# Designing a minibinder for a bacterial pyridoxamine 5'-phosphate oxidase family protein

A tryptophan on a helix near the N-terminus marks the binding site on this bacterial pyridoxamine 5'-phosphate oxidase family protein. Around it lie arginines, acidic residues and the edge of a β-strand. All structures and binding effects described here are computed predictions, not experimental measurements.

Target sequence: MVELSTGECWRRLGEARIGRLAIATDHGAEVFPVNHLVRDGSVVLRSAPGTKLLELARHPDVAFEVDGRRGRRTWSVVLRGRAERMDSDIDIAESGVRGLRTDHPGEKFNYVRIRPDEVSGRRFDG

Starting binder, 91 residues: EVYVFDYGDYYRFTFEYQLKKKFKDYKKLNKYLDKLQKKVQKKFKAKVEFPSYGITDENEAFVWADVYDKKKAKKIEKYIDKKVKKFFEKQ

Predicted structure:
Amino acid sequence: MVELSTGECWRRLGEARIGRLAIATDHGAEVFPVNHLVRDGSVVLRSAPGTKLLELARHPDVAFEVDGRRGRRTWSVVLRGRAERMDSDIDIAESGVRGLRTDHPGEKFNYVRIRPDEVSGRRFDG
Amino acid sequence: EVYVFDYGDYYRFTFEYQLKKKFKDYKKLNKYLDKLQKKVQKKFKAKVEFPSYGITDENEAFVWADVYDKKKAKKIEKYIDKKVKKFFEKQ
């Protein structure tokens, strides 16, 4: 197992197009696949409909994970940080999050920015 | 440095630059990449997007580009690399 440098971690975060958002809830931890972008030193994403925004407001400390595989090598990057809802139309437009794919056209969307506190990663040789 | 990932329908290129001076003007970078996207698409008649970009606390700049014309991708990659590198060098 090899620890990834910070640069390698951001490389993997931006290379991946889907990750897993882990949040705390009153009923324990929950994990969701989300499409994301890397912008402004942060991860930005489009969340599912607004029920998760209540949990994020109550428990803003989150983890975001991407992983991948090439042959026998796998890697995982975890970003820990604080989630916040993006409410400004200017902020949302400048972030590019409206260009993220969605499975349900026409649904109302909530946009979230994760400001990183720590980014770490590991590579495993199989 | 430039890295590539093959998503089937397109390549995602990662462009990395170690900056000599701190750069934090993300709005300027965003505007530059919007203009560059239009210029590349016109010059090469090919679809290109810049889904992600940013600068780390260690002053490393990253730009990701999705290039949908794989036959032209090498030329497009070199053009983007030259233009983005020059943008950061002027900062």
């Amino acid at each position: 197992m090899v620890e990834l440098s910070t640069g390698e971690c951001w490389r993997r975060l931006g290379e991946a197009r889907i990750g897993r958002l882990a949040i705390a809830t009153d009923h324990g931890a929950e994990v969701f696949p989300v499409n994301h972008l890397v912008r402004d030193g942060s991860v930005v994403l489009r969340s599912a409909p607004g029920t998760k925004l209540l949990e994020l407001a109550r428990h803003p400390d989150v983890a975001f994970e991407v992983d991948g595989r090439r042959g026998r090598r796998t890697w995982s990057v975890v970003l820990r940080g604080r989630a916040e809802r993006m409410d400004s139309d200017i902020d949302i437009a400048e972030s590019g999050v409206r260009g993220l794919r969605t499975d349900h056209p026409g649904e109302k969307f909530n946009y979230v920015r994760i400001r990183p506190d720590e980014v770490s990663g590991r590579r495993f040789d199989g | 440095e430039v890295y590539v990932f093959d998503y089937g329908d397109y390549y995602r290129f990662t462009f990395e630059y170690q900056l000599k001076k701190k750069f934090k003007d993300y709005k300027k970078l965003n505007k530059y990449l919007d203009k560059l996207q239009k210029k590349v698409q016109k010059k090469f008649k090919a679809k290109v997007e810049f889904p992600s970009y940013g600068i780390t606390d260690e002053n490393e700049a990253f730009v990701w580009a999705d290039v949908y014309d794989k036959k032209k991708a090498k030329k497009i990659e070199k053009y983007i690399d030259k233009k983005v590198k020059k943008f950061f060098e002027k900062q």

In the starting model, the binder's third strand pairs with the target backbone at Val38, while binder Phe62 and Trp64 rest against target Trp10 and Arg11. Each new design is compared with the working design, the best so far, which is initially this starting binder. Replacements always refer to the binder.

## D6E and F50N

Binder Asp6, on the first strand, has no steady target contact, and Phe50, in a loop, only grazes target Arg39. Replacing both is predicted to weaken binding greatly, and no reliable pose emerges. The contacts do not explain this, and neither replacement can be singled out.

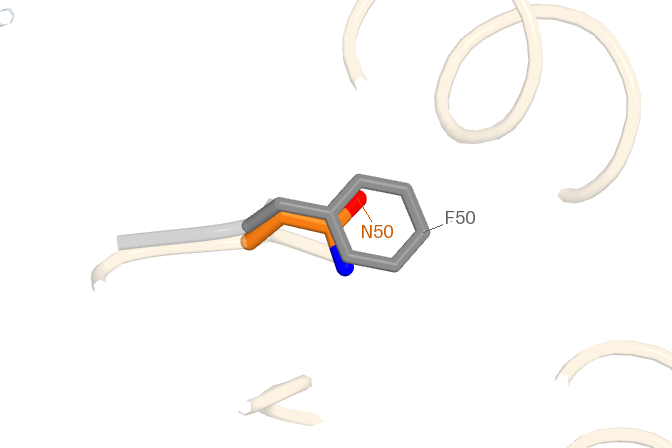
The F50N replacement, with no target residue near enough to draw; close-ups show old side chains in gray, new ones in orange and target residues in blue. Here and below, any dashes link polar atoms that lie close in one sampled model; the text goes by what most predictions agree on, which may be fewer bonds.

## N30K and W64F

On the binder's first helix, Asn30 hydrogen-bonds to the backbone of target Glu94. On its fourth strand, Trp64 lies against target Trp10, Arg11, Gly14 and Val38. The pair of replacements comes out ahead in the prediction and enters the working design.

The pose shifts: Lys30 rests against Glu94, Phe64 covers Gly14 and Glu15, and binder Asp9 gains a salt bridge to target Arg101. A smaller ring may let the sheet settle differently on the helix, though the credit cannot be divided.

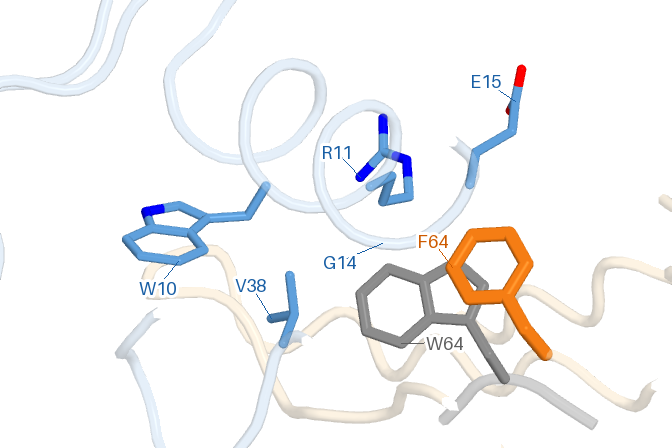
W64F beside target Trp10, Arg11, Gly14, Glu15 and Val38.

## K22L and F64W

Binder Lys22 sits in a loop without steady target contact, while Phe64 covers target Gly14 and Glu15. This design falls far behind in the prediction, with no dependable pose. Tryptophan may fit the shifted interface poorly, but the starting binder accommodates it, and K22L could equally be responsible.

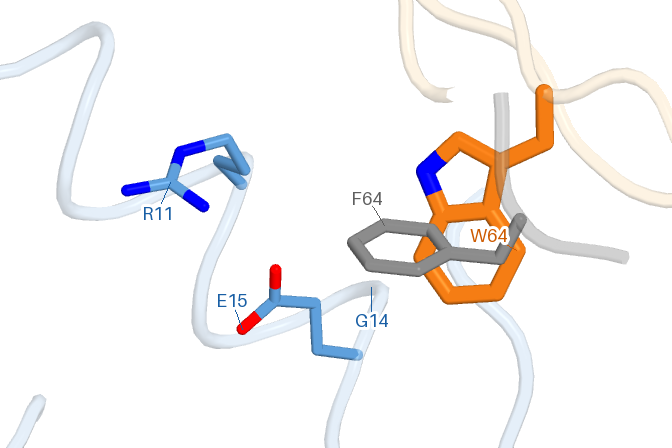
F64W with target Arg11, Gly14 and Glu15.

## Y3E

Tyr3, on the binder's first strand, leans on target Arg70 and hydrogen-bonds to the Gly71 backbone. Glutamate here is predicted to weaken binding. It forms a salt bridge with target Arg12 but also approaches the like charge of target Glu15, and binder Glu16 loses its bridges to Arg12 and Arg70. The new carboxylate probably competes for an existing partner while adding repulsion.

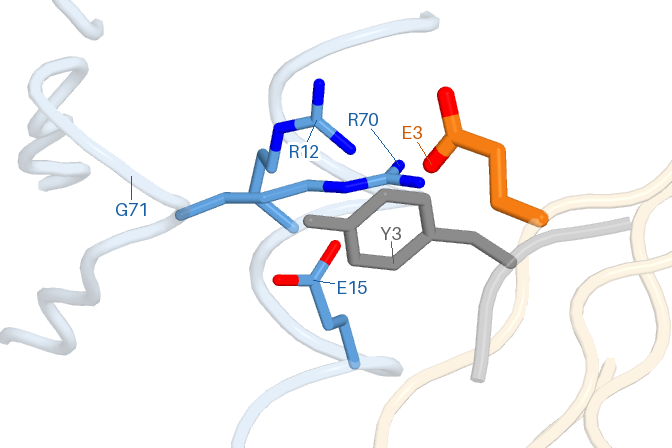
Y3E among target Arg12, Glu15, Arg70 and Gly71.

## R12I

The binder's own Arg12, on its second strand, hydrogen-bonds to the backbone of target Glu15. With isoleucine, predicted binding drops sharply and the binder has no trustworthy placement. A short hydrocarbon side chain cannot donate that hydrogen bond, which is the likely cause.

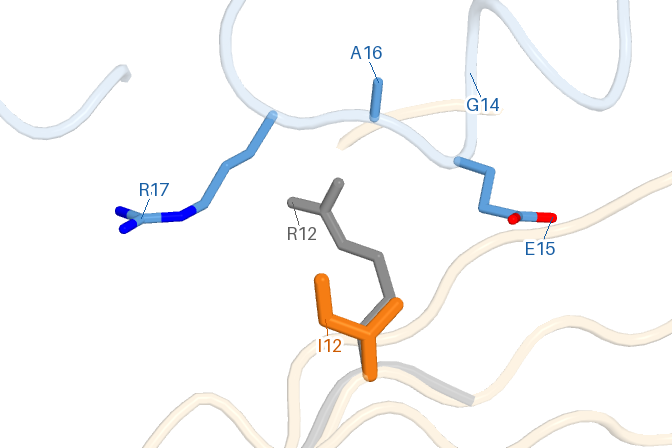
R12I overlaid on the earlier pose, with target Gly14, Glu15, Ala16 and Arg17.

## E16A

Binder Glu16, on the same strand, forms salt bridges with target Arg11, Arg12 and Arg70. The alanine design comes out far behind in the prediction and lacks a reliable pose. Removing the negative charge from this arginine cluster plausibly removes an anchor for the current arrangement.

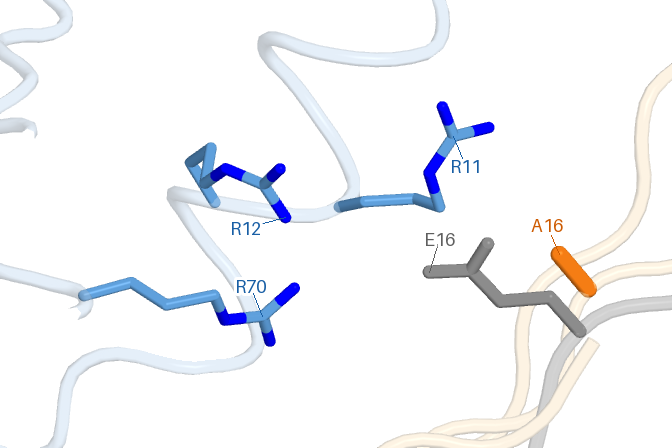
E16A facing target Arg11, Arg12 and Arg70.

## S52I

Ser52, on the binder's third strand, fits against target Gly14 and Val38 and hydrogen-bonds to the Val38 backbone. Isoleucine is predicted to weaken binding severely, leaving the pose uncertain. It has no hydroxyl, and its branched bulk probably crowds the place where the strands meet.

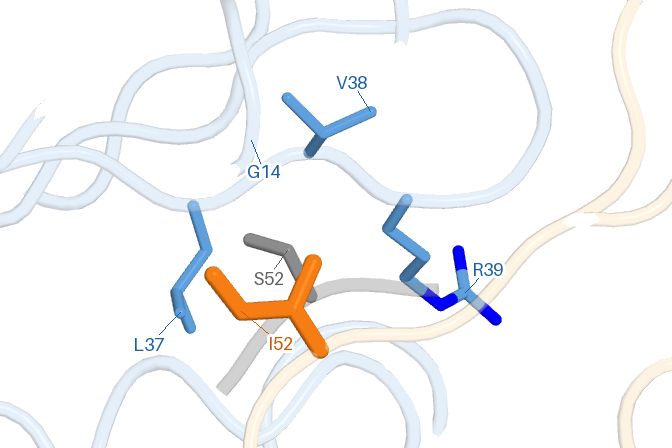
S52I near target Gly14, Leu37, Val38 and Arg39.

## Y26S

From the binder's first helix, Tyr26 lies across target Arg39 and Asp40 and hydrogen-bonds to the Asp40 backbone. Serine comes out behind in the prediction. It does hydrogen-bond to Asp40, but that apparently cannot make up for the surface covered by the ring.

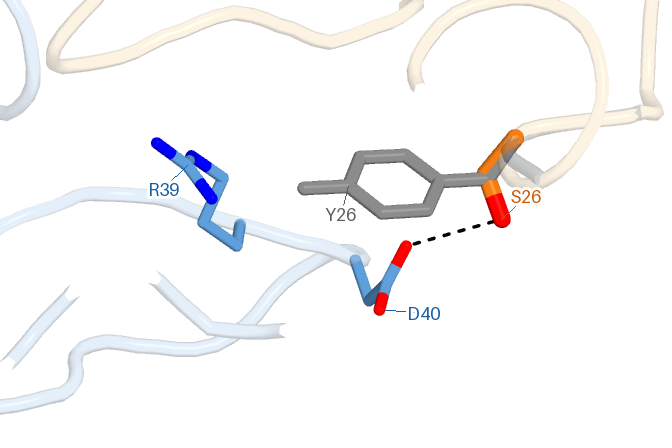
Y26S beside target Arg39 and Asp40.

## E58R

Binder Glu58, in a loop, just brushes target Thr6 and Gly7. Reversing its charge is predicted to weaken binding greatly, and no convincing pose remains. Such light contacts explain little, although a positive charge may be unwelcome near the start of this arginine-bearing helix.

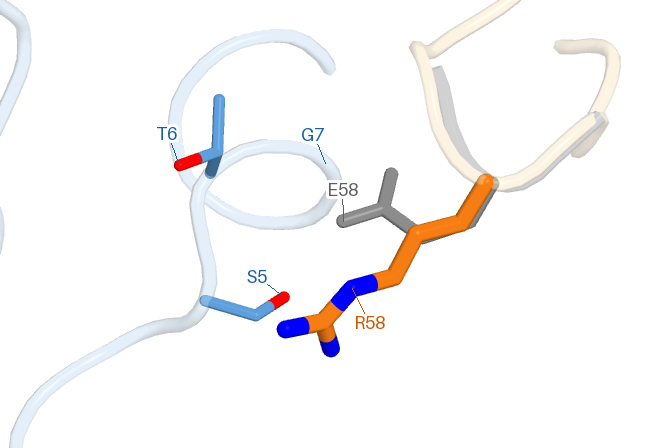
E58R overlaid on the earlier pose, with target Ser5, Thr6 and Gly7.

## E60N

Glu60, on the binder's fourth strand, forms a salt bridge with target Arg11. The prediction puts asparagine far behind. Asn60 makes no steady target contact, and the bridge from binder Asp9 to target Arg101 also disappears. Being both neutral and shorter, asparagine seems unable to hold Arg11.

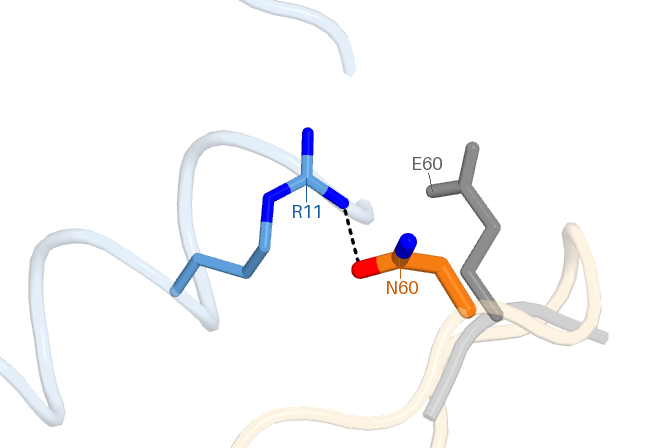
E60N with target Arg11.

## E1M and K30N

Binder Glu1, at the start of the first strand, has no steady target contact, and Lys30 rests against target Glu94. Together these replacements leave predicted binding about the same and are not kept. Met1 makes no steady contact either, Asn30 skims target Asp40 and Glu94, and binder Tyr26 loses some contacts.

Unless the two effects cancel, lysine matters little here. That hints, without proof, that W64F supplied the earlier gain.

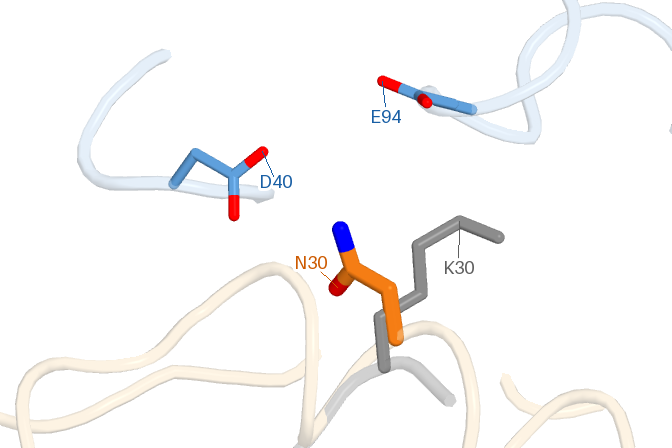
K30N near target Asp40 and Glu94.

## F5I

Phe5, on the binder's first strand, lies against target Glu15. Isoleucine is predicted to strengthen binding and joins the working design. It keeps that contact, while binder Arg12 gains packing against Glu15 and Phe64 against target Arg11, although binder Glu16 loses its bridge to target Arg70. A compact side chain well suited to β-strands may let its neighbours sit closer.

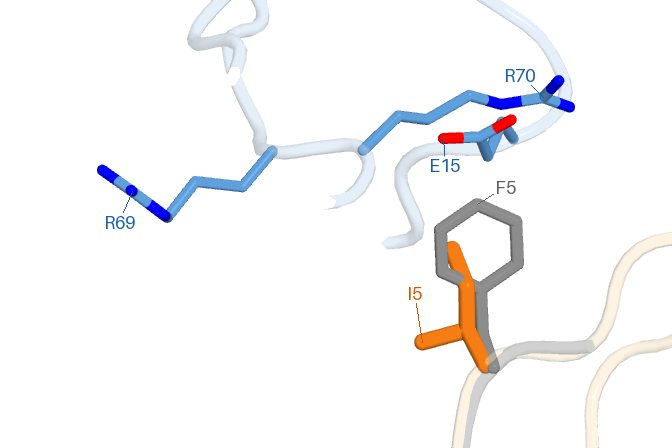
F5I with target Glu15, Arg69 and Arg70.

## E60Q

Glutamine preserves the length of binder Glu60, the salt-bridge partner of target Arg11, but removes its charge. The design comes out behind in the prediction. Gln60 only grazes target Gly7, and binder Tyr3 and Thr14 now lie against Arg11. Since both amides fare worse than glutamate, the charge probably matters in this arrangement.

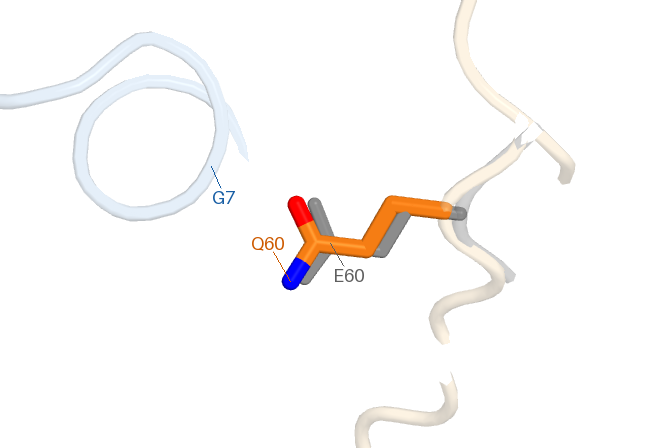
E60Q near target Gly7, with the old binder overlaid on the new pose.

## Y7D

In a binder loop, Tyr7 lies against target Arg17 and hydrogen-bonds to the Glu15 backbone. Aspartate is predicted to weaken binding by a large margin. It gains a salt bridge to Arg17 but loses the backbone bond, and binder Arg12 loses its hydrogen bonds to the target's Gly14 and Ala16 backbone. The tyrosine appears to support a wider network that the ion pair cannot replace.

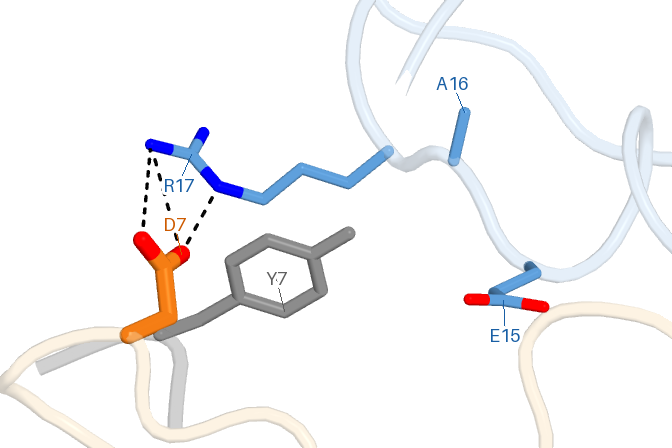
Y7D beside target Glu15, Ala16 and Arg17.

## Y53D

Binder Tyr53, on the third strand, pairs backbone to backbone with target Val38, and it both packs against and hydrogen-bonds to target Arg39. Here aspartate falls behind in the prediction. The strand pairing survives and a salt bridge to Arg39 forms, but binder Lys30 leaves target Glu94 and approaches the like charge of Arg39. Again, an aromatic ring seems to suit an exposed arginine better than a short acid does.

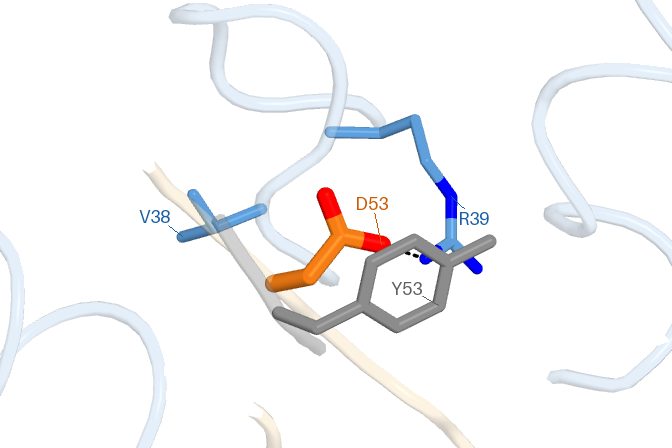
Y53D with target Val38 and Arg39.

## G54N

Gly54, next along the binder strand, has no steady target contact. Asparagine comes out ahead in the prediction and is carried into the working design. It nestles against target Trp10 and Val38 and hydrogen-bonds to the Gly41 backbone, probably filling space that glycine leaves empty.

Elsewhere, binder Tyr10 regains a hydrogen bond to target Arg17, and binder Tyr3 and Thr14 settle against target Arg11 as Glu16 lets go of it. That salt bridge thus seems dispensable when other contacts take over.

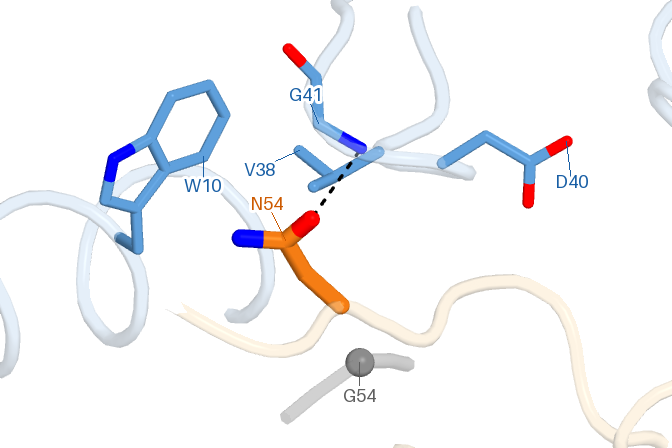
G54N among target Trp10, Val38, Asp40 and Gly41.

## K27R and P51N

Lys27, on the binder's first helix, lightly touches target Glu94, and Pro51, in a loop, hydrogen-bonds through its backbone to target Arg39. Predicted binding is essentially unchanged, so the working design stands. Arg27 remains peripheral, while Asn51 keeps the backbone bond and adds contact with target Leu37. A bond made by the main chain can plausibly survive a change of side chain.

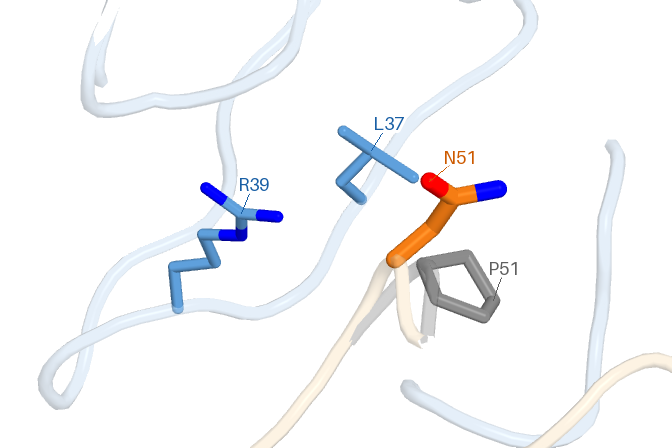
P51N beside target Leu37 and Arg39.

## The resulting binder

The best design carries F5I, N30K, G54N and W64F. It comes out far ahead of the starting binder in the prediction, and its interface is modelled with confidence.

Final sequence: EVYVIDYGDYYRFTFEYQLKKKFKDYKKLKKYLDKLQKKVQKKFKAKVEFPSYNITDENEAFVFADVYDKKKAKKIEKYIDKKVKKFFEKQ

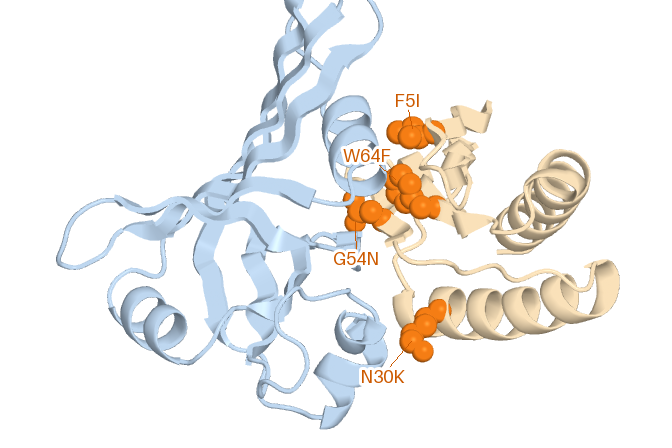
The final complex, with the target in pale blue, the binder in pale orange and side chains that differ from the start as orange spheres.

## What this target wants from a binder

The predictions favor a binder strand paired with target Val38, with a small hydroxyl side chain at binder position 52, an aromatic ring at 53 against target Arg39, and asparagine at 54 reaching target Trp10 and Gly41. Binder Tyr26 covers target Asp40 alongside.

At the end of the target helix, they favor the hydrogen bonds from binder Tyr7 and Arg12 to the target backbone, with isoleucine at position 5 against target Glu15. Binder Phe62 and Phe64 cover the helix face, although the benefit of Phe64 is never isolated. Glutamates at binder positions 16, 58 and 60 are preferred to the alternatives tried, even though none is a steady contact in the final model.

The predictions argue against bulk at position 52, a hydrocarbon side chain at 12, loss of the ring at 26, and acids in place of the tyrosines at 3, 7 and 53. Each of those acids makes a new salt bridge and still lowers predicted binding, so an opposite charge on the target is not reason enough to give up a well-placed ring.